Antibody Fv variants against Migration and invasion enhancer 1

The starting design was an antibody Fv set against Migration and invasion enhancer 1, spanning a loop near the target's N terminus, the end of a helix and the loop that follows it. All structures and binding effects described here were computed, not measured.

Target: MSGEPGPTSEAPPPGEIEPGSGVRIVVEYCEPCGFEATYLELASAVKEQYPGIEIESRLGGTGAFEIEINGQLVFSKLENGGFPYEKDLIEAIRRASNGEPLEKITNSRPPCVIL

Starting design: VH: EVQLVESGGGLVQPGGSLRLSCAASGFTFSRYGMNWVRQAPGKGLEWVGEIGSKIQDGTTHYAESVKGRFTISRDDSKNSLYLQMNSLKTEDTAVYYCARTAYYRSRSSPPLRALHPWGQGTTVTVSS VL: DIVMTQTPLSLSVTPGQPASISCKSSQSLVDLAGGNYLNWVLQKPGQSPQRLIYEASTRFSGVPDRFSGSGSGTDFTLKISRVEAEDVGVYYCMQSLGRFTFGQGTKLEIK

In silico complex, binder last:
């Protein structure tokens, strides 16, 4: 059974969905800050674990690296001061895809100052 | 078409052991979490435990009343769910149902969980 | 574990009259998104349990519209606007926020 309505469906499906579907991730980040590489690395790790998952980005304000799952903010660099660990996002996605409640990711790694 | 059938119930003495099975058909078993729920005579439903799907690495969780005595396992190649019950008590007397975790579109959240379908149940009686 | 408490435990209703069942949880069943992790389940006499409502108020396919759910957080209500003979059985609330737990059940009878 598809959980998505067809083009001619009048009623939104009540609608049982496939396990692992129905999770959408948006990463809102500051492109001028140089955070694109961090986003691409994170998105690649997520897609490797969850092939076909819906993950995309959009432009964020200065210093932003903000992650939403289904429109709800689960990680904020502006609040936490660092970047998310890949393992924590992957676990959040696993929980969400299993129908478990959203919780904020509060662990962060320091901003990388590498030379 | 989606169907669950429990088996293996019976009469057993306190302290004994019994293994229940649940045969699944009509869906891709390995993609779904599975549950055991029991109902003591004249009583309500009590969740016994769960075992995760392949994505969840088969992680198990148990109600406190059975933790340490009951073990849930699955064999995805046989579309089968199992409940091993050890150190049985008279309080474990119940009809045991298997039930599939199904996922549903949320209005405001990630997918929500419910139990569907349920099997018809198998009866375990623990008595001297 | 999250404790679910139903009231009343038994309800006898004249056909065509409304019925109302309360379910209270020991902690909030709402996540960050405002989604309520509350289901209603019906067990008709001699049958396995069957799904009725998810997300506190959303009916499953095939459930008559005389069934309605409401509430949020810790307090939830199932209402049947006009009880029919086929509605007899035991109604359970079930939370899906954590490990599944059920209310004690409310037995609905026709008088």
């Amino acid at each position: 059974m598809s959980g998505e309505p067809g083009p001619t469906s009048e009623a939104p499906p009540p609608g049982e969905i496939e396990p692992g579907s129905g999770v959408r991730i948006v990463v809102e980040y500051c492109e001028p800050c140089g955070f694109e590489a961090t986003y691409l690395e994170l998105a690649s790790a997520v897609k490797e674990q969850y092939p076909g998952i819906e993950i995309e980005s959009r432009l964020g304000g200065t210093g932003a690296f903000e992650i939403e799952i289904n429109g709800q903010l689960v990680f904020s660099k502006l609040e936490n001061g660092g970047f998310p660990y890949e393992k924590d996002l992957i676990e959040a996605i696993r929980r969400a895809s299993n129908g478990e409640p959203l919780e904020k990711i509060t662990n962060s790694r320091p901003p990388c100052v590498i030379l | 078409e989606v169907q669950l059938v429990e088996s293996g119930g019976g009469l057993v003495q306190p302290g004994g052991s019994l293994r229940l099975s649940c045969a699944a058909s009509g869906f891709t078993f390995s993609r779904y979490g599975m549950n055991w729920v029991r109902q003591a005579p004249g009583k309500g439903l009590e969740w016994v435990g769960e075992i995760g799907s392949k994505i969840q690495d088969g992680t198990t969780h148990y109600a406190e009343s059975v933790k340490g005595r009951f073990t849930i396992s699955r064999d995805d190649s046989k579309n089968s769910l199992y409940l091993q019950m050890n150190s049985l008590k008279t309080e474990d007397t119940a009809v045991y149902y298997c039930a599939r975790t199904a996922y549903y579109r949320s209005r405001s959240s990630p997918p929500l969980r419910a139990l569907h379908p349920w099997g018809q149940g198998t009866t375990v009686t623990v008595s001297s | 574990d999250i404790v679910m408490t139903q009231t009343p435990l038994s309800l006898s209703v004249t056909p065509g009259q409304p019925a109302s069942i309360s379910c209270k949880s020991s902690q909030s069943l709402v996540d960050l998104a405002g989604g309520n992790y509350l289901n209603w389940v019906l067990q008709k006499p001699g049958q396995s349990p069957q799904r009725l409502i998810y997300e506190a108020s959303t009916r499953f396919s095939g459930v008559p519209d005389r069934f309605s759910g409401s509430g949020s957080g810790t307090d939830f209500t199932l209402k049947i606007s006009r009880v029919e003979a086929e509605d007899v059985g035991v109604y359970y609330c079930m939370q899906s926020l954590g490990r599944f737990t059920f209310g004690q059940g409310t037995k609905l009878e026709i008088k």

Binder residues carry H: or L: for the heavy or light chain, and target residues have no prefix. Numbering is sequential along each chain and follows no antibody scheme.

CDR-H3 lay along G15 to I17, making backbone hydrogen bonds through H:Y103 and H:R105. Salt bridges joined H:R100 and L:R51 to E16, and H:R31 to E18. H:Q56 and H:Y103 reached N98 in the helix, while the light chain covered Q72 and much of the stretch from E100 to K104. This design was the first reference, meaning the best design so far, on which each mutant was built and against which it was judged.

The first mutant was H:G52→E/H:R105→Q. The glycine, in CDR-H2, had no stable contact, while the arginine bonded to G15 and rested against I17. The pair was predicted to bind more tightly and became the reference. H:E52 hydrogen-bonded to N98 despite the nearby negative charge of E100, and H:Q105 kept the backbone bond. H:Q56 switched its hydrogen bond from N98 to R94, and L:R99 formed a salt bridge with E100. This richer polar network may explain the gain, though neither mutation could be credited alone.

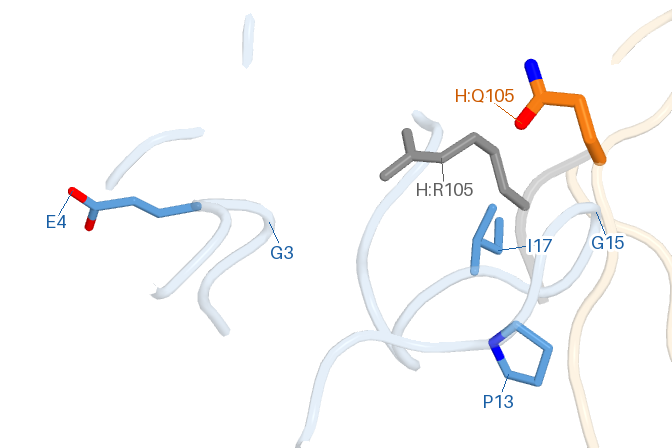
H:R105→Q with G3, E4, P13, G15 and I17, showing the old side chain in gray, the new one in orange and target residues in blue. These views use one predicted model apiece and draw its polar contacts as dashes; only those that persist from model to model count as bonds in the text.

L:L32→Q changed a CDR-L1 leucine that lay against L102, E103 and K104. The calculation strongly disfavored it. The glutamine made no lasting contact, the pose shifted, and the neighboring L:D31 and L:Y37 lost packing on P101 and E100, respectively. The leucine probably served as a hydrophobic anchor that a polar amide could not replace.

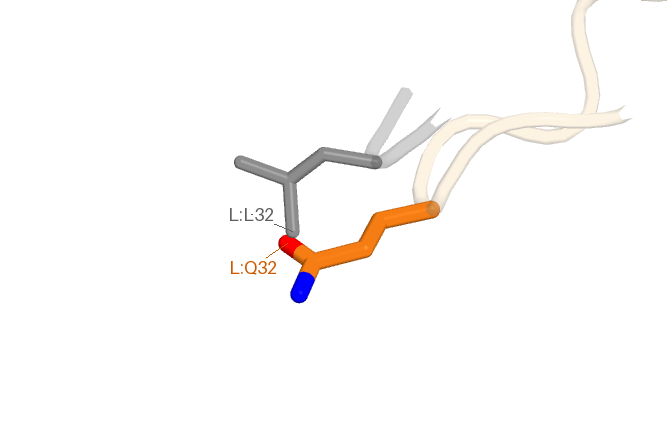
L:L32→Q, with the old binder laid onto the new pose and no target residue near enough to draw.

In CDR-L3, L:L97→Y replaced a leucine touching P101. This mutant ranked far higher and was carried forward. The tyrosine touched the same proline, while L:D31 gained packing on L102 and L:L32 on V74; H:R113 lost its packing on N98. Aromatic rings stack well against proline, and a better fit there may have settled the adjacent CDR-L1.

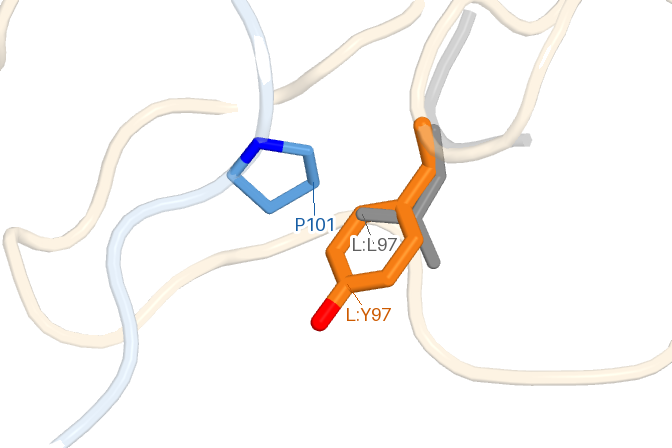
L:L97→Y beside target P101.

L:A33→Y enlarged a residue in contact with Q72. Predicted binding was weaker. The tyrosine reached L102 and hydrogen-bonded to the L73 backbone, but L:D31 lost its hold on L102 and L:L32 came off V74. The ring seemed to make its contacts at its neighbors' expense.

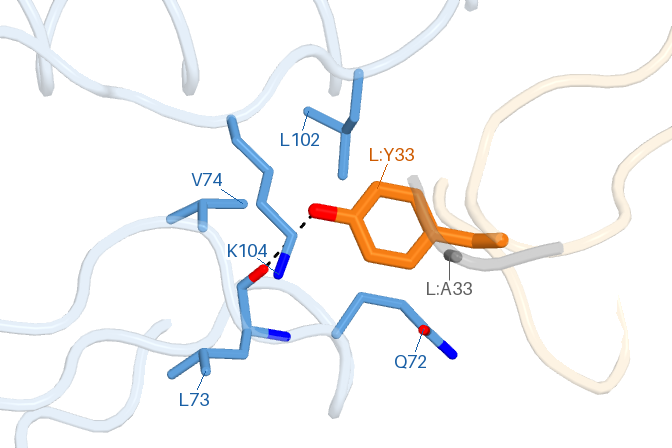
L:A33→Y with Q72, L73, V74, L102 and K104.

H:Y32→I/H:Y104→H exchanged two tyrosines, the first lying on P19 and the second on G15 and E16. The combination was predicted to be very damaging. The isoleucine still met P19, and the histidine touched E16 and bonded to the G15 backbone. However, the hydrogen bonds from H:R31 to P19 and H:Q105 to G15 disappeared, suggesting a looser grip on this loop. Either mutation could have been responsible.

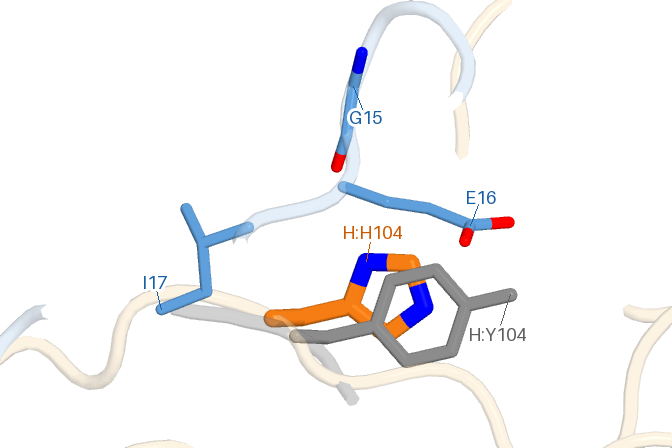
H:Y104→H with G15, E16 and I17.

H:Y32→M altered only the CDR-H1 tyrosine on P19. It ranked far lower. Methionine stayed on the proline, but H:Q105 lost its bond to G15, and packing on N70 and V74 was lost too. Since both aliphatic replacements kept the contact, what mattered was probably the shape of the tyrosine ring against P19.

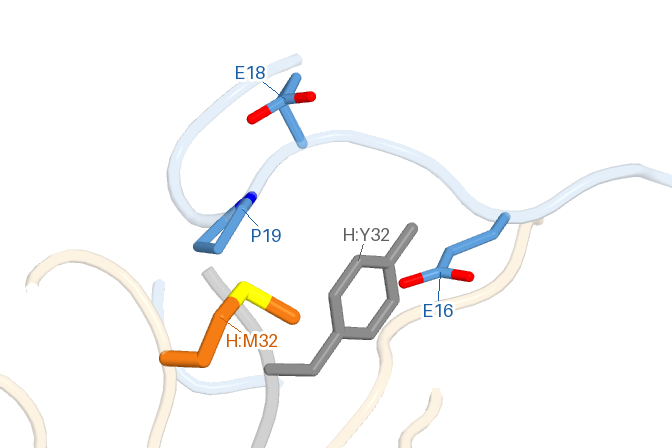
H:Y32→M near E16, E18 and P19.

H:Q105→M replaced the glutamine whose backbone bonded to G15. The change was predicted to be tolerated, with no clear gain, so the reference kept glutamine. The backbone bond gave way to packing on I17 by both the methionine and H:Y103, plausibly an even trade.

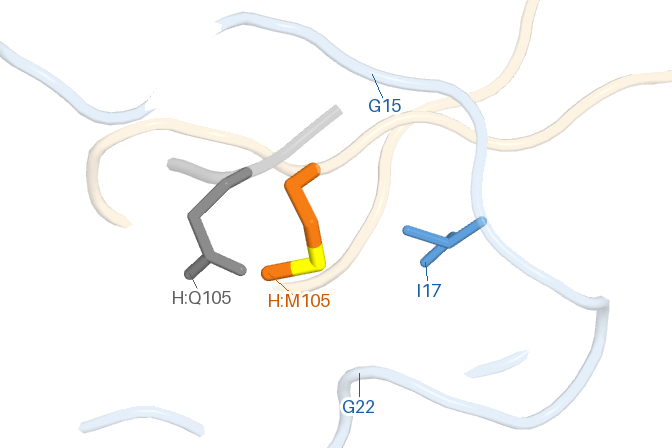
H:Q105→M with G15, I17 and G22.

H:P111→Y changed a CDR-H3 proline nestled against I17 and G22. The mutant was predicted to bind much more weakly. Tyrosine reached V23, A96, S97 and G99 and bonded to the backbones of S21 and G22, yet the hydrogen bonds from H:E52 to N98 and H:Q56 to R94 were lost. Its bulk may have disturbed the fit at the helix, and the loop may also have needed proline's rigidity.

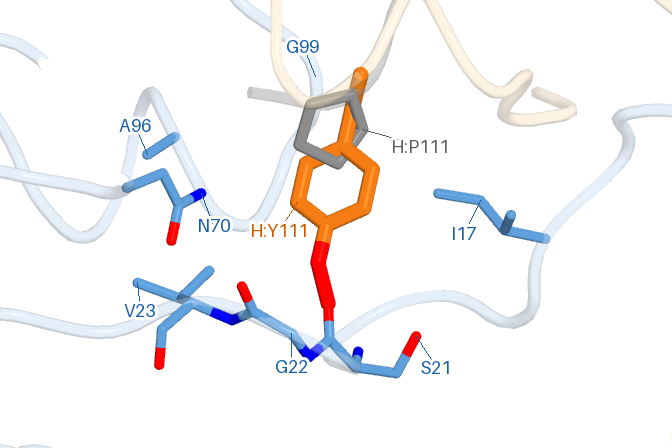
H:P111→Y among I17, S21, G22, V23, N70, A96 and G99.

H:Y104→D put an acid in place of the ring covering G15 and E16. It was heavily disfavored by the calculation. No reliable pose emerged, so new contacts could not be read. Lost packing and repulsion from E16 were both plausible causes.

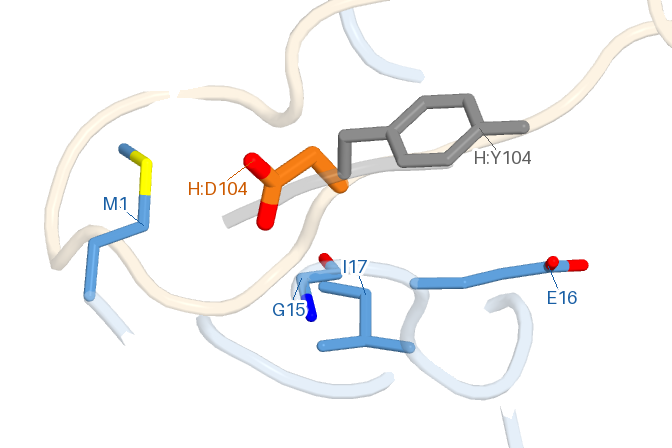
H:Y104→D laid onto the earlier design's pose, with M1, G15, E16 and I17.

H:Y104→A trimmed the same side chain over G15 and E16 to a methyl group. This also ranked far below the reference, and again the binder could not be placed with confidence. Because alanine is neutral, loss of the tyrosine's broad surface explained the two results better than charge alone.

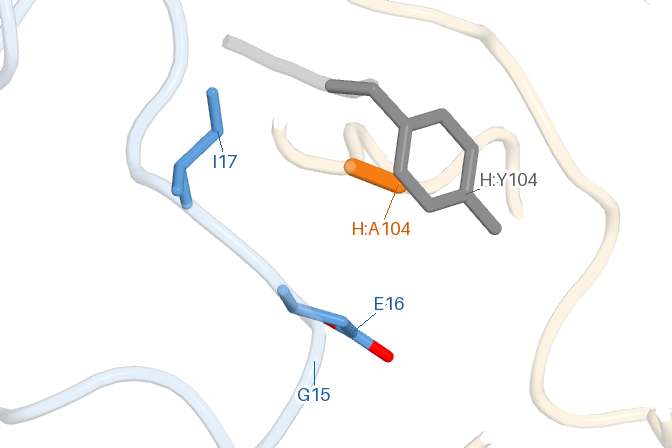
H:Y104→A with G15, E16 and I17.

H:Q105→R/L:L32→S restored the starting arginine beside G15 and replaced the leucine, which by now touched Q72, V74 and L102 to K104 and shared a backbone bond with L102. Much weaker binding was predicted. The arginine only grazed P14, G15 and I17, and the serine held no steady contact. The earlier L:L32→Q result pointed to the leucine as the likelier cause, without ruling out a cost from the arginine.

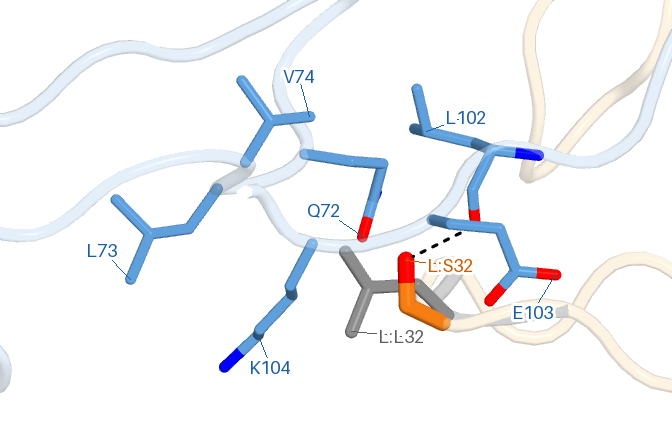
L:L32→S with Q72, L73, V74, L102, E103 and K104.

H:R113→T/L:A33→N changed an arginine that brushed N98, G99 and E100, along with the alanine on Q72. The pair ranked much lower. Threonine remained at the margin, and asparagine added a bond to the N70 backbone, but the pose moved and the bonds from H:R31 to P19 and H:Q56 to R94 broke. The displacement probably outweighed the new bond; which mutation caused it was unresolved.

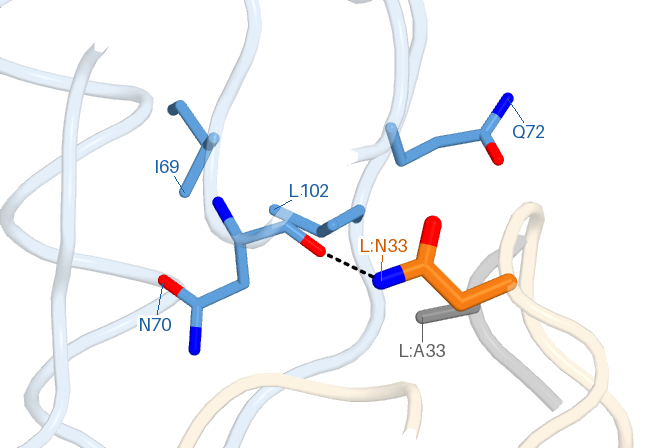
L:A33→N with I69, N70, Q72 and L102.

H:R107→G removed a CDR-H3 side chain with no persistent target contact. The calculation favored this mutant, and it became the reference. Glycine made no steady contact either, but H:Y103 and H:Q105 gained packing on I17, and H:Q105 bonded to the G22 backbone, while H:P110 left A96 and L102. The effect appeared indirect, perhaps because glycine's backbone freedom let the loop settle differently.

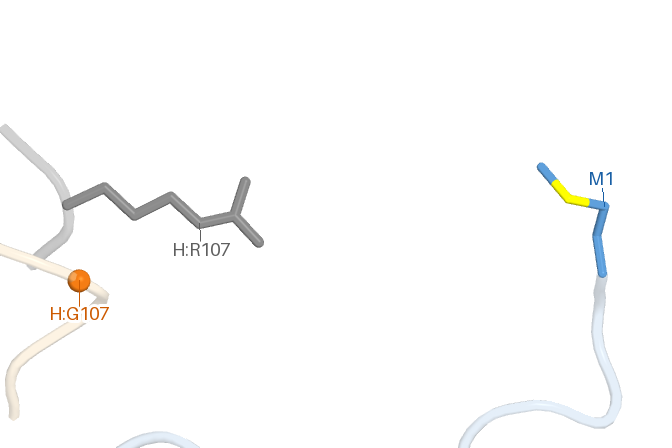
H:R107→G with target M1.

H:G33→N/H:Q56→H altered a glycine with no stable contact and the glutamine that bonded to R94 and lay against R94 and N98. The result was predicted to bind more weakly. Asparagine bonded to N98 and histidine to S97, but the R94 bond vanished, as did the contacts of H:Q105 with G22 and the packing of H:Y103 on I17. The new bonds apparently did not repay those losses.

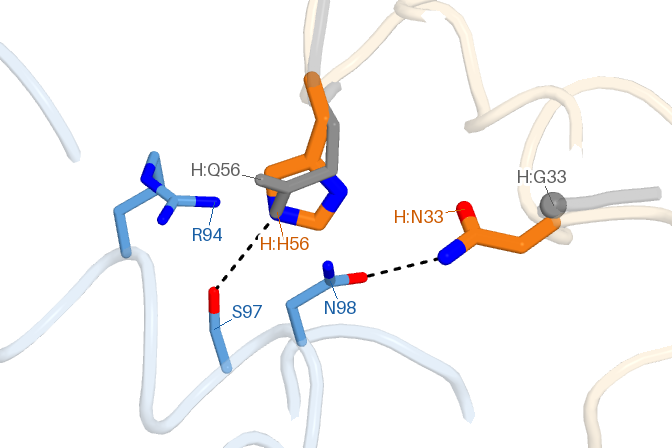
H:G33→N/H:Q56→H with R94, S97 and N98.

H:G33→N/H:Y103→L paired the same glycine mutation with a change to the tyrosine that touched I17, P19 and N98 and hydrogen-bonded to N98. The ranking was essentially unchanged, and the reference stood. Leucine preserved the packing and the backbone bond to I17. Asparagine supplied a bond to N98, possibly compensating for the one lost with the tyrosine.

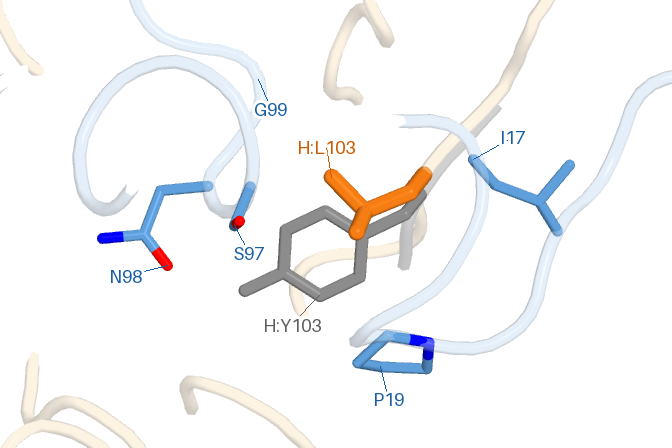
H:Y103→L with I17, P19, S97, N98 and G99.

The best design of the series was H:G52→E/H:R105→Q/H:R107→G/L:L97→Y. It ranked far above the start, and its interface was predicted with confidence.

Final design: VH: EVQLVESGGGLVQPGGSLRLSCAASGFTFSRYGMNWVRQAPGKGLEWVGEIESKIQDGTTHYAESVKGRFTISRDDSKNSLYLQMNSLKTEDTAVYYCARTAYYQSGSSPPLRALHPWGQGTTVTVSS VL: DIVMTQTPLSLSVTPGQPASISCKSSQSLVDLAGGNYLNWVLQKPGQSPQRLIYEASTRFSGVPDRFSGSGSGTDFTLKISRVEAEDVGVYYCMQSYGRFTFGQGTKLEIK

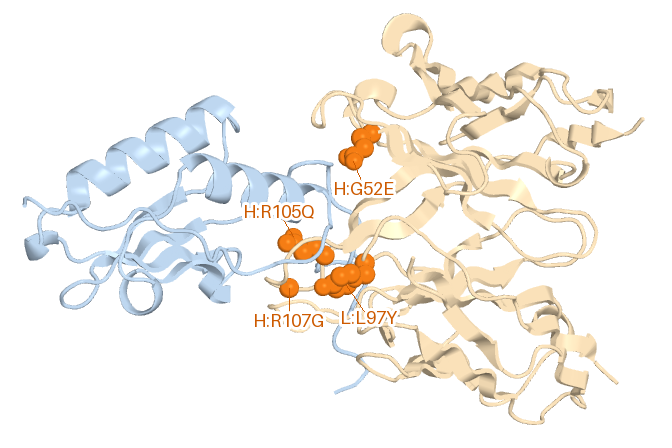
The whole final complex, with the target in pale blue, the binder in pale orange and side chains that differ from the start as orange spheres.

Overall, the predictions favored tyrosines on the target's proline- and glycine-bearing loops: H:Y32 on P19, L:Y97 on P101, and H:Y104 across G15 and E16. They also favored a hydrophobic L:L32 by V74 and L102, a small residue at L:33 and a compact proline at H:111. Around these, the best model kept arginines paired with E16 and E18, backbone bonds to G15, I17 and L102, and polar side chains at H:52 and H:56 facing N98 and R94. Glycine was preferred to arginine at H:107. There was latitude for methionine at H:105, and for leucine at H:103 when accompanied by H:N33.

The predictions argued against replacing the tyrosines at H:32 and H:104, making L:32 polar, or adding a bulky ring at L:33 or H:111. Mutants that gained local contacts often ranked lower when established contacts elsewhere gave way.